# Substitutions at the interface of a minibinder with a Porphyromonas D-alanyl-D-alanine dipeptidase

The surface that this 64-residue helical minibinder covers on D-alanyl-D-alanine dipeptidase from Porphyromonas is made largely of loops, with contributions from helices and strands. It mixes aromatic and small hydrophobic side chains with charged ones, including several arginines. All structures and binding changes described here are computed predictions, not measurements.

Target sequence: MCRLFVGIAVAMALNTMLCAQTFSEEDFRIRGYVDIHRLDTTIRLALIYSTTDNFVGEDMYGDFDKAYFEKGFAERIRQAQRLLRKEYPDYSLLIYDASRPISIQRRMYTLVKGTSKAVYVANGNRGGKHNYGVAVDLTIVDRDGKPLDMGTPVDHFGRAAHVGQEERLAADGLISREAVRNRRLLRRIMKSVGLVPYRREWWHYELPESMSHTRSHYRLLDF

Starting binder sequence: MSAIAREVLDDMRADMPALYDFVMSALAQPEPDFDYIGSLAHRWGRDSGWSDEEIDRMIAEARQ

Folding the sequences together gives this model.
């Protein structure tokens, strides 16, 4: 009786420990990465993969609730926030996704493997700019913390999320005229600090350099 | 097919075999949904570091 209960308790404890995040803030800090809140506590976070409210349906990060970035990239986000609030004192950036360690990428892959969602998640063999900490998914919120109308939610897979064709998207009835103005505000602010959008995703901003340059000048978050 | 298109396909097959199987099957259809195929392949390419041009080239060449 006691030996069976002890065995079950140990197995449950190990499963709980194995289901927890496999990294900490120190893994970012030893690589010189910066918590965005160490630079500016007014920047809002709604990290979609730190909740169950994402397309995988699972919390990827557990108790980890920080947004880390490469140091220079983090400084650009801080400056973008400052410039936004100089023009609109009640507005704030809201970060949906930040640096993504490869372990998180692979956990997402494992969870969707063999399901219809498997077509959306790579194993992360090479890594993209999020996996180097030089990309961010974000929006703008108003004084009440409500996201501005951007025409689609984050992670919308379709033409309505594309950048640079906003007038045509509005003329086709895919997004509102207000969404056109709000996307242009975000784009103007982010471009003013030297960040560029991915043309298929209005929320995604990154360093302008190629992946070849990124792989040679920045660190893959291989934890 | 070109060396670049082959490299993209090989990487997709290794990194994301479900997407590879979908893309190859969808491209074999008489009227492929190129917008949907492209949306998935380009998103994978972004996460994997392939350019839009490399993905477009792979799609065009893998159909044949």
């Amino acid at each position: 009786m006691c030996r069976l209960f002890v065995g079950i308790a140990v197995a449950m404890a190990l499963n709980t420990m194995l289901c927890a995040q496999t990294f900490s803030e120190e893994d970012f800090r030893i690589r010189g990465y910066v918590d965005i809140h160490r630079l500016d506590t007014t920047i809002r976070l709604a990290l979609i993969y730190s909740t169950t409210d994402n397309f995988v349906g699972e919390d990827m990060y557990g108790d980890f609730d920080k947004a880390y970035f490469e140091k220079g990239f983090a400084e650009r986000i801080r400056q973008a926030q400052r410039l936004l609030r100089k023009e609109y004192p009640d507005y704030s950036l809201l970060i949906y996704d930040a640096s993504r360690p490869i372990s998180i990428q692979r956990r997402m892959y494992t969870l969707v493997k063999g399901t219809s969602k498997a077509v959306y998640v790579a194993n992360g063999n090479r890594g993209g700019k999020h996996n180097y900490g030089v990309a961010v998914d974000l929006t703008i919120v108003d004084r009440d913390g409500k996201p501005l109308d951007m025409g689609t939610p984050v992670d919308h897979f379709g033409r309505a999320a594309h950048v640079g064709q906003e007038e045509r998207l509005a003329a086709d009835g895919l997004i509102s005229r207000e969404a056109v103005r709000n996307r242009r505000l975000l784009r103007r602010i982010m471009k003013s600090v030297g960040l560029v959008p991915y043309r298929r995703e209005w929320w995604h901003y990154e360093l302008p350099e190629s992946m070849s340059h990124t792989r040679s000048h920045y660190r893959l978050l291989d934890f | 097919m070109s060396a670049i298109a082959r490299e993209v396909l090989d990487d997709m097959r290794a990194d994301m075999p479900a997407l590879y199987d979908f893309v190859m099957s969808a491209l074999a259809q008489p009227e492929p949904d190129f917008d949907y195929i492209g949306s998935l392949a380009h998103r994978w390419g972004r996460d994997s570091g392939w350019s839009d041009e490399e993905i477009d080239r792979m799609i065009a060449e893998a159909r044949q």

In the starting model, the binder's first two helices and the loop between them lie along target residues A118 to R126. Helix 3 reaches target Y120, F157, Y198 and E201, among others, and helix 4 meets target Y198 and R199. Each variant is made from, and compared with, the best binder so far, called the baseline.

## Helices 3 and 4 beside the target's Y198–E201 loop

When it comes to D52E, predicted binding to the target gets much better. In helix 4, binder D52 hydrogen bonds to target Y198 and forms a salt bridge with target R199. The glutamate gives up that hydrogen bond, but rests against R199 and pairs with both R199 and R200 of the target. The backbone of binder S48 also gains a hydrogen bond to target R126. The extra methylene probably brings the carboxylate within better reach of the two arginines. D52E is carried forward.

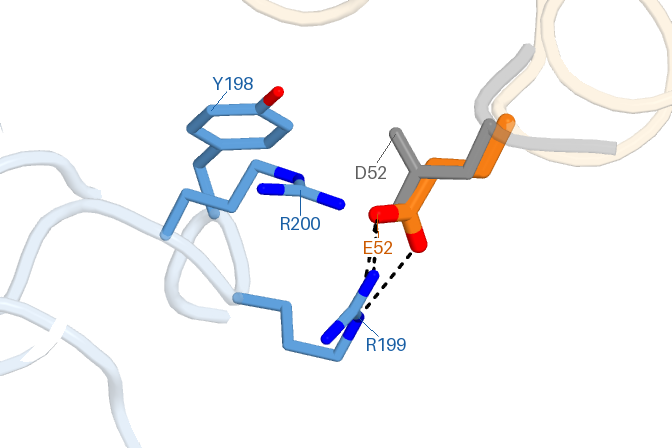
D52E, with the old side chain in gray, the new one in orange, and target Y198, R199 and R200 in blue. Each close-up shows one of several predicted models, with close polar atoms joined by dashes; only those that persist from model to model count as bonds in the text.

In the R43M variant, the binder's modelled hold on the target is much weaker. Binder R43, in helix 3, lies against target Y120 and F157 and donates a hydrogen bond to the Y120 backbone. Methionine touches both rings and gains a backbone hydrogen bond to target Y198, but its side chain has no donor. In helix 1, binder D15 trades its bonds to the backbone of target N123 and G124 for other polar contacts. Hydrophobic contact alone seems a poor replacement for the arginine, which stays.

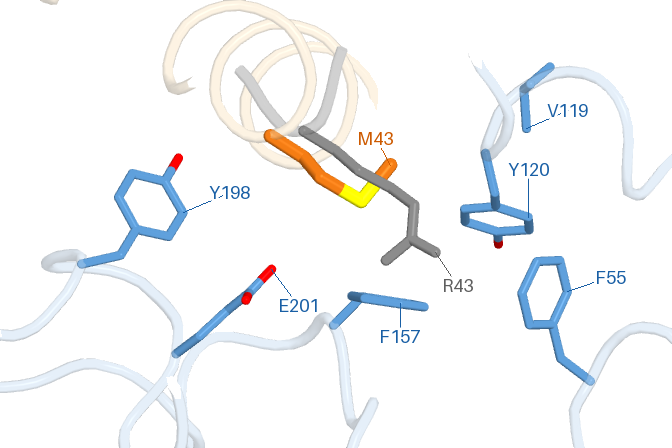
R43M, shown with target residues including Y120, F157 and Y198.

R43K is predicted to be a large regression from the baseline. Lysine keeps the positive charge, forming a salt bridge with target E201 and a backbone hydrogen bond to target Y198, but loses the contacts with target Y120 and F157. Binder D15 again releases the backbone of target N123 and G124. In this baseline, position 43 appears to benefit from arginine's combination of length, flat surface and hydrogen-bond donors. The lysine is not kept.

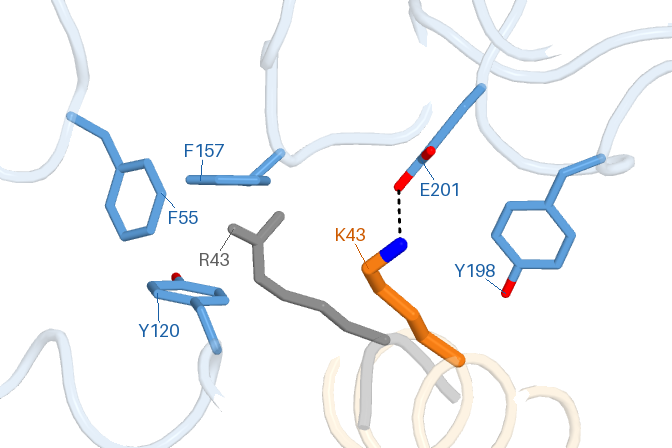
R43K, shown with target F55, Y120, F157, Y198 and E201.

## The helix 1 region and positions along helices 3 and 4

With M16S+H42G+R63K, predicted binding gets better. Binder M16, in the loop after helix 1, lies against target V119 through A122, whereas serine only grazes target Y109 and V121 through N123. In helix 3, G42 keeps the backbone hydrogen bond to target Y198 but loses the histidine's contact with target R200. Position 63, in helix 4, makes no lasting contact in either form.

Binder G38, S39 and R43 gain hydrogen bonds to target R200, H162 and Y198, respectively, while binder A18 and S48 lose contacts with target A118 and R215. Removing bulk may let helix 3 settle closer, although no single substitution can be credited. All three join D52E in the baseline.

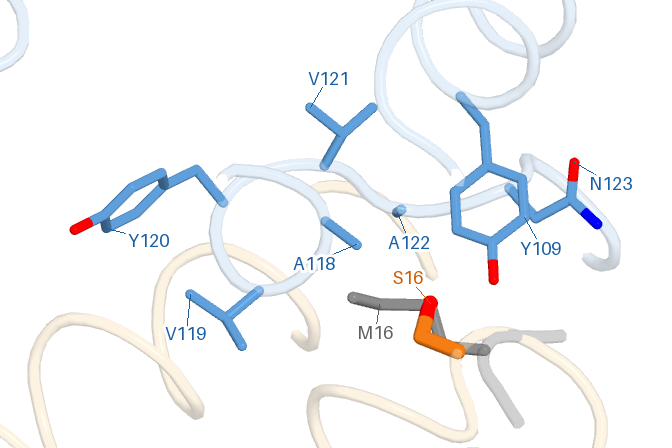
M16S, shown with target Y109 and A118 through N123.

In the A14D variant, the predicted hold is essentially unchanged. Both alanine and aspartate at this helix 1 position only brush target N125, so the added charge appears to find no partner. The baseline keeps A14.

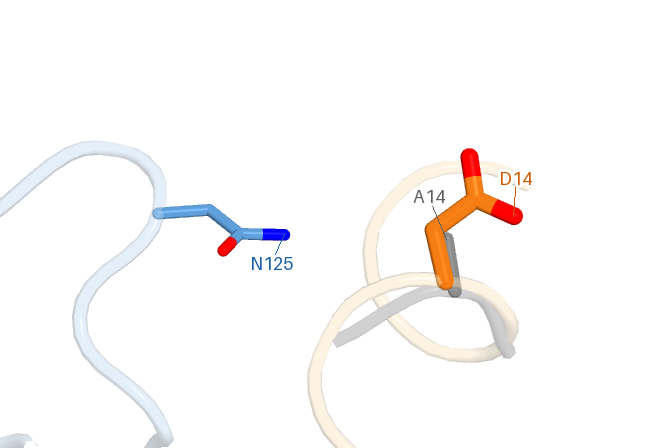
A14D, shown with target N125.

A14D+R43K+M58A gives no appreciable computed change from the baseline. Binder position 14 still only brushes target N125, and position 58, in helix 4, has no stable contact before or after. In the current baseline, binder R43 forms salt bridges with target D155 and E201 and hydrogen bonds with target Y120 and Y198. Lysine retains only its contact with target F157.

The contacts do not explain why this loss is tolerated when R43K was so costly earlier. Either the altered baseline or the accompanying substitutions could matter. None of the three is carried forward.

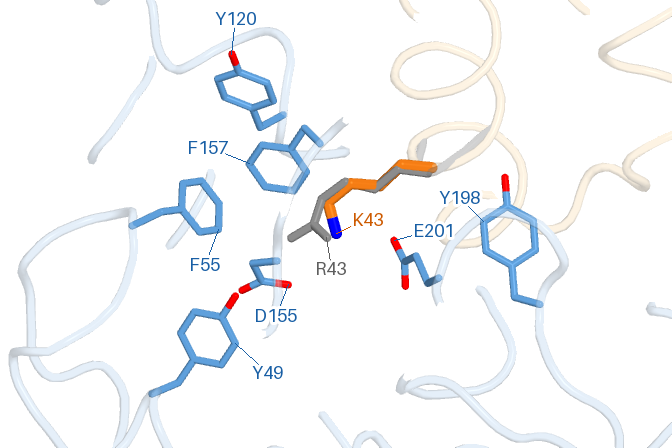
R43K in the combined variant, shown with target residues including Y120, D155, F157 and E201.

For M58A alone, predicted binding stays about where it was. Neither side chain engages the target steadily, which suggests that this helix 4 position contributes little to the interface. The baseline keeps M58.

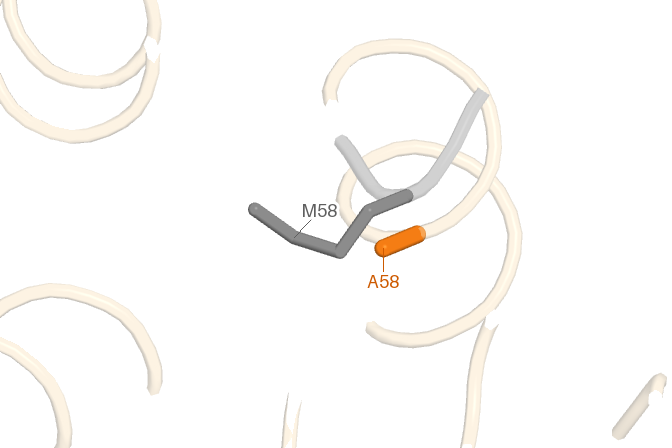
M58A, with no target residue close enough to be drawn.

## The contact face of helix 3

In the L40P variant, the modelled hold is about the same. Proline sits against target V119 and Y120, as leucine does. Binder D35 loses its salt bridge to target R159, and binder Y36 its hydrogen bond to target Y120. In possible compensation, binder S39 bonds to the backbone of target F157, and binder R43 gains contact with target Y120. Proline usually strains a helix, so this tolerance should not be generalized. L40 is retained.

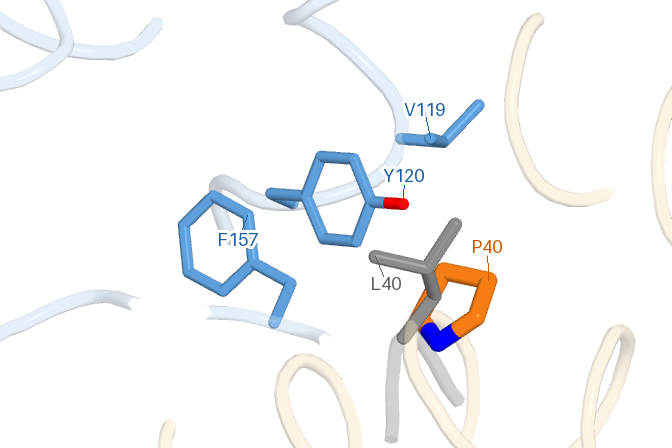
L40P, shown with target V119, Y120 and F157.

D47G is a predicted step back from the baseline. Binder D47 forms a salt bridge with target R100 and a backbone-to-backbone hydrogen bond with target G128, and glycine preserves only the latter. Hydrogen bonds from binder D15, R43 and R46 to target G124, Y198 and H204, respectively, also disappear. The missing charge pair is a likely cause, perhaps compounded by a more flexible helix end. D47 stays.

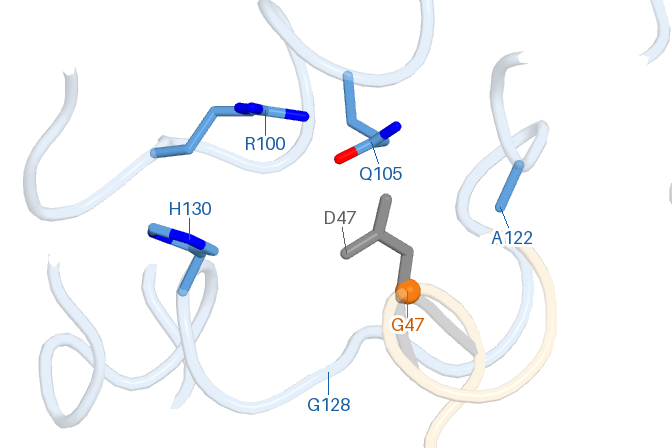
D47G, shown with target R100, Q105, A122, G128 and H130.

When it comes to L40M, computed binding gets worse. Methionine still covers target V119 and Y120, while binder D35 and Y36 lose their polar links to target R159 and Y120. L40P loses the same links without a penalty, so these losses alone do not explain the result. One possible difference is that methionine brings no new contacts in exchange. It is not adopted.

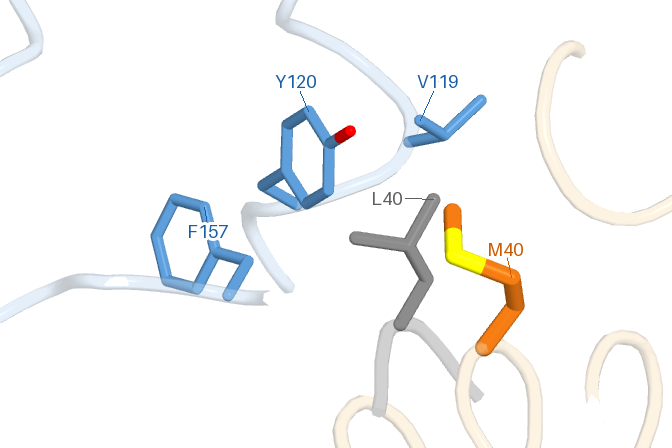
L40M, shown with target V119, Y120 and F157.

In the Y36L variant, the binder's hold is predicted to be much as before. Binder Y36 hydrogen bonds to target Y120 and leans on target F157, whereas leucine makes no persistent contact. Binder D35 and S39 also let go of target R159 and H162. These contacts near the start of helix 3 therefore seem dispensable. The baseline is unchanged.

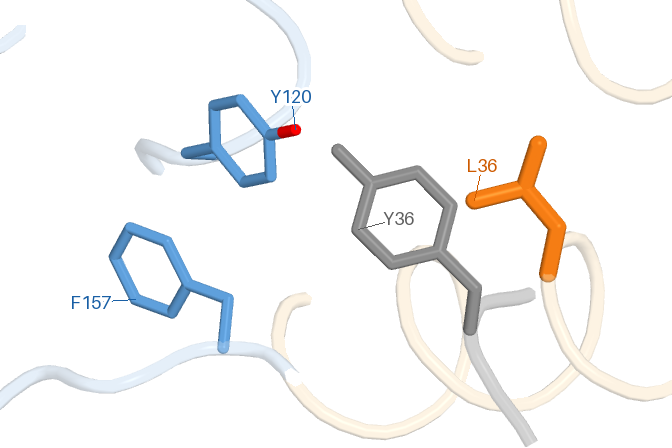
Y36L, shown with target Y120 and F157.

## Contacts around target V119 and R159

S16N is predicted to be level with the baseline. Where the loop serine only skims the surface, asparagine reaches target Y109 and hydrogen bonds to the backbone of target A118 and V121. An amide suits exposed backbone, but the new bonds may only repay the cost of taking it out of water. S16 is retained.

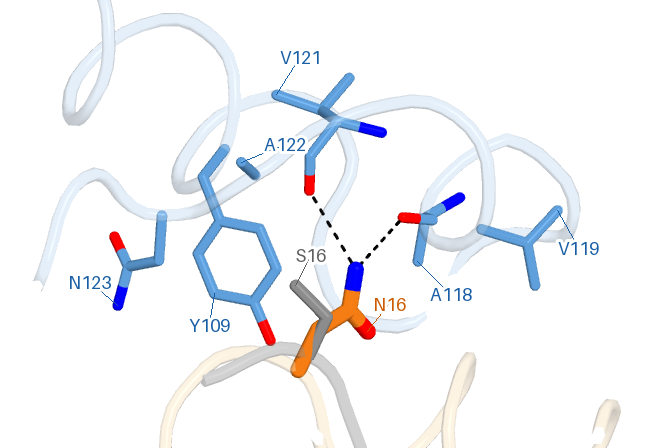
S16N, shown with target residues including Y109, A118 and V121.

With D35Q, expected binding stays about where it was. In helix 3, binder D35 forms a salt bridge with target R159, which the neutral glutamine scarcely reaches. Binder E52 regains a salt bridge to target R200, while binder D15, Y36 and S39 lose interactions with target N125, F157 and H162. As with Y36L, the charge pair with target R159 appears optional. The substitution is not kept.

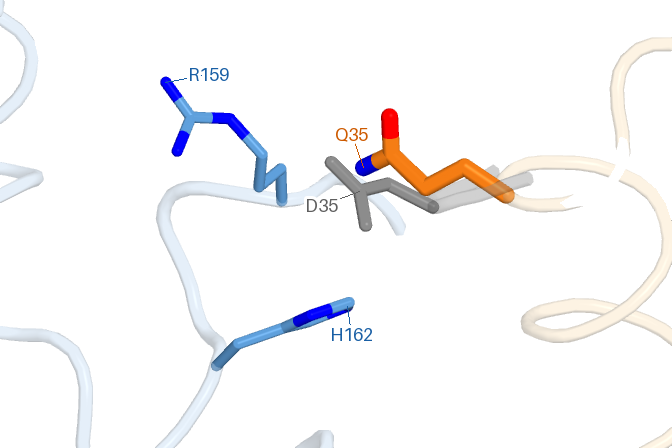
D35Q, shown with target R159 and H162.

In the F22W variant, the modelled hold is effectively unchanged. Both aromatic side chains rest on target V119 from helix 2. The larger indole finds no additional partner, which may be why its size brings no benefit. F22 stays.

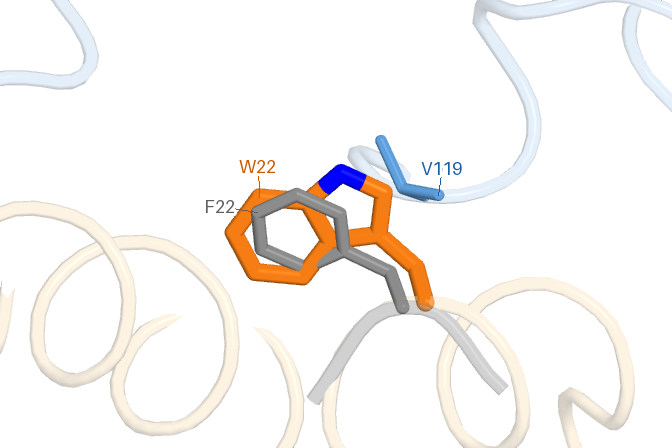
F22W, shown with target V119.

## Helix 3 near target R100 and H204

D47Y is a large predicted regression from the baseline. Tyrosine replaces the salt bridge to target R100 with a hydrogen bond and presses against target Q105, A122 and G128. Its backbone hydrogen bond moves from target G128 to G127. Binder R46 switches from target E201 to E206, and binder D15 loses its bonds to the backbone of target G124 and N125, though it gains one to target Y109. Together with D47G, this suggests that the negative charge matters, and that a bulky ring adds further disruption. D47 is retained.

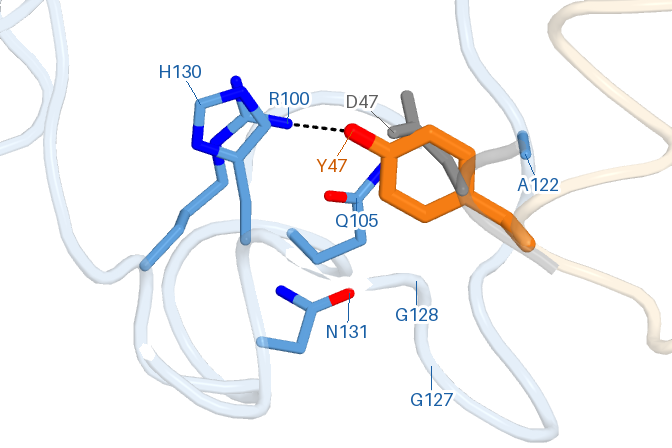
D47Y, shown with target residues including R100, Q105, A122, G127 and G128.

As for R46K, predicted binding stays roughly the same. Lysine, like arginine, lies against target Y198 and H204 and forms a salt bridge with target E201, although the hydrogen bond to H204 is lost. A long, positively charged side chain seems sufficient here. The baseline keeps R46.

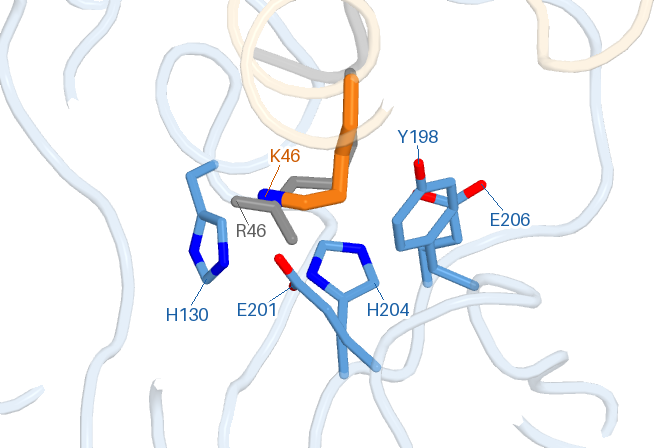
R46K, shown with target H130, Y198, E201, H204 and E206.

## The interface as a whole

The best design is M16S+H42G+D52E+R63K. It is predicted to bind much better than the starting design, and its interface is modelled with confidence.

Final binder sequence: MSAIAREVLDDMRADSPALYDFVMSALAQPEPDFDYIGSLAGRWGRDSGWSEEEIDRMIAEAKQ

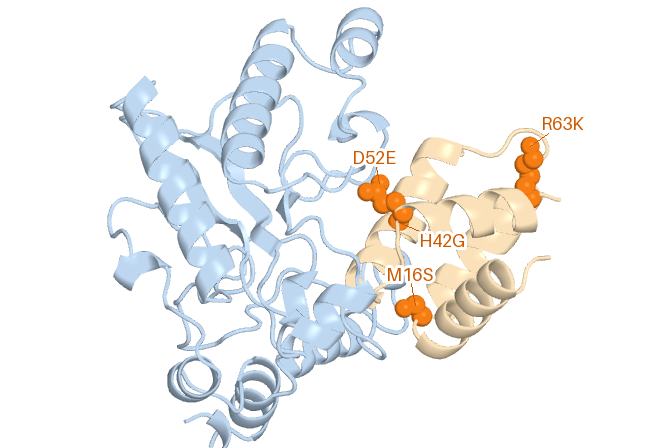
The final complex, with the target in pale blue, the binder in pale orange, and the side chains that differ from the start as orange spheres.

The predictions favor a binder whose helices 3 and 4 match the target's charges. Position 52 does better with glutamate than aspartate beside target R199 and R200. Position 47 favors a compact acidic side chain facing target R100, and position 46 accepts arginine or lysine opposite target E201. Arginine is the safest choice at position 43, among target Y120, D155, F157 and E201, although lysine is tolerated in one combination. Small residues at binder positions 16 and 42 are favored only as part of a set with R63K.

On the hydrophobic patch at target V119 and Y120, the models support keeping binder L40. Binder D15 may also be worth preserving: it is never substituted, but its bond to the backbone of target G124 disappears in most of the variants predicted to bind worse. The substitutions tested singly at binder positions 14, 22, 35, 36 and 58 make little difference, as does S16N. The predictions disfavor methionine at position 40 or 43, reliance on charge alone at position 43, and either glycine or tyrosine in place of the aspartate at position 47.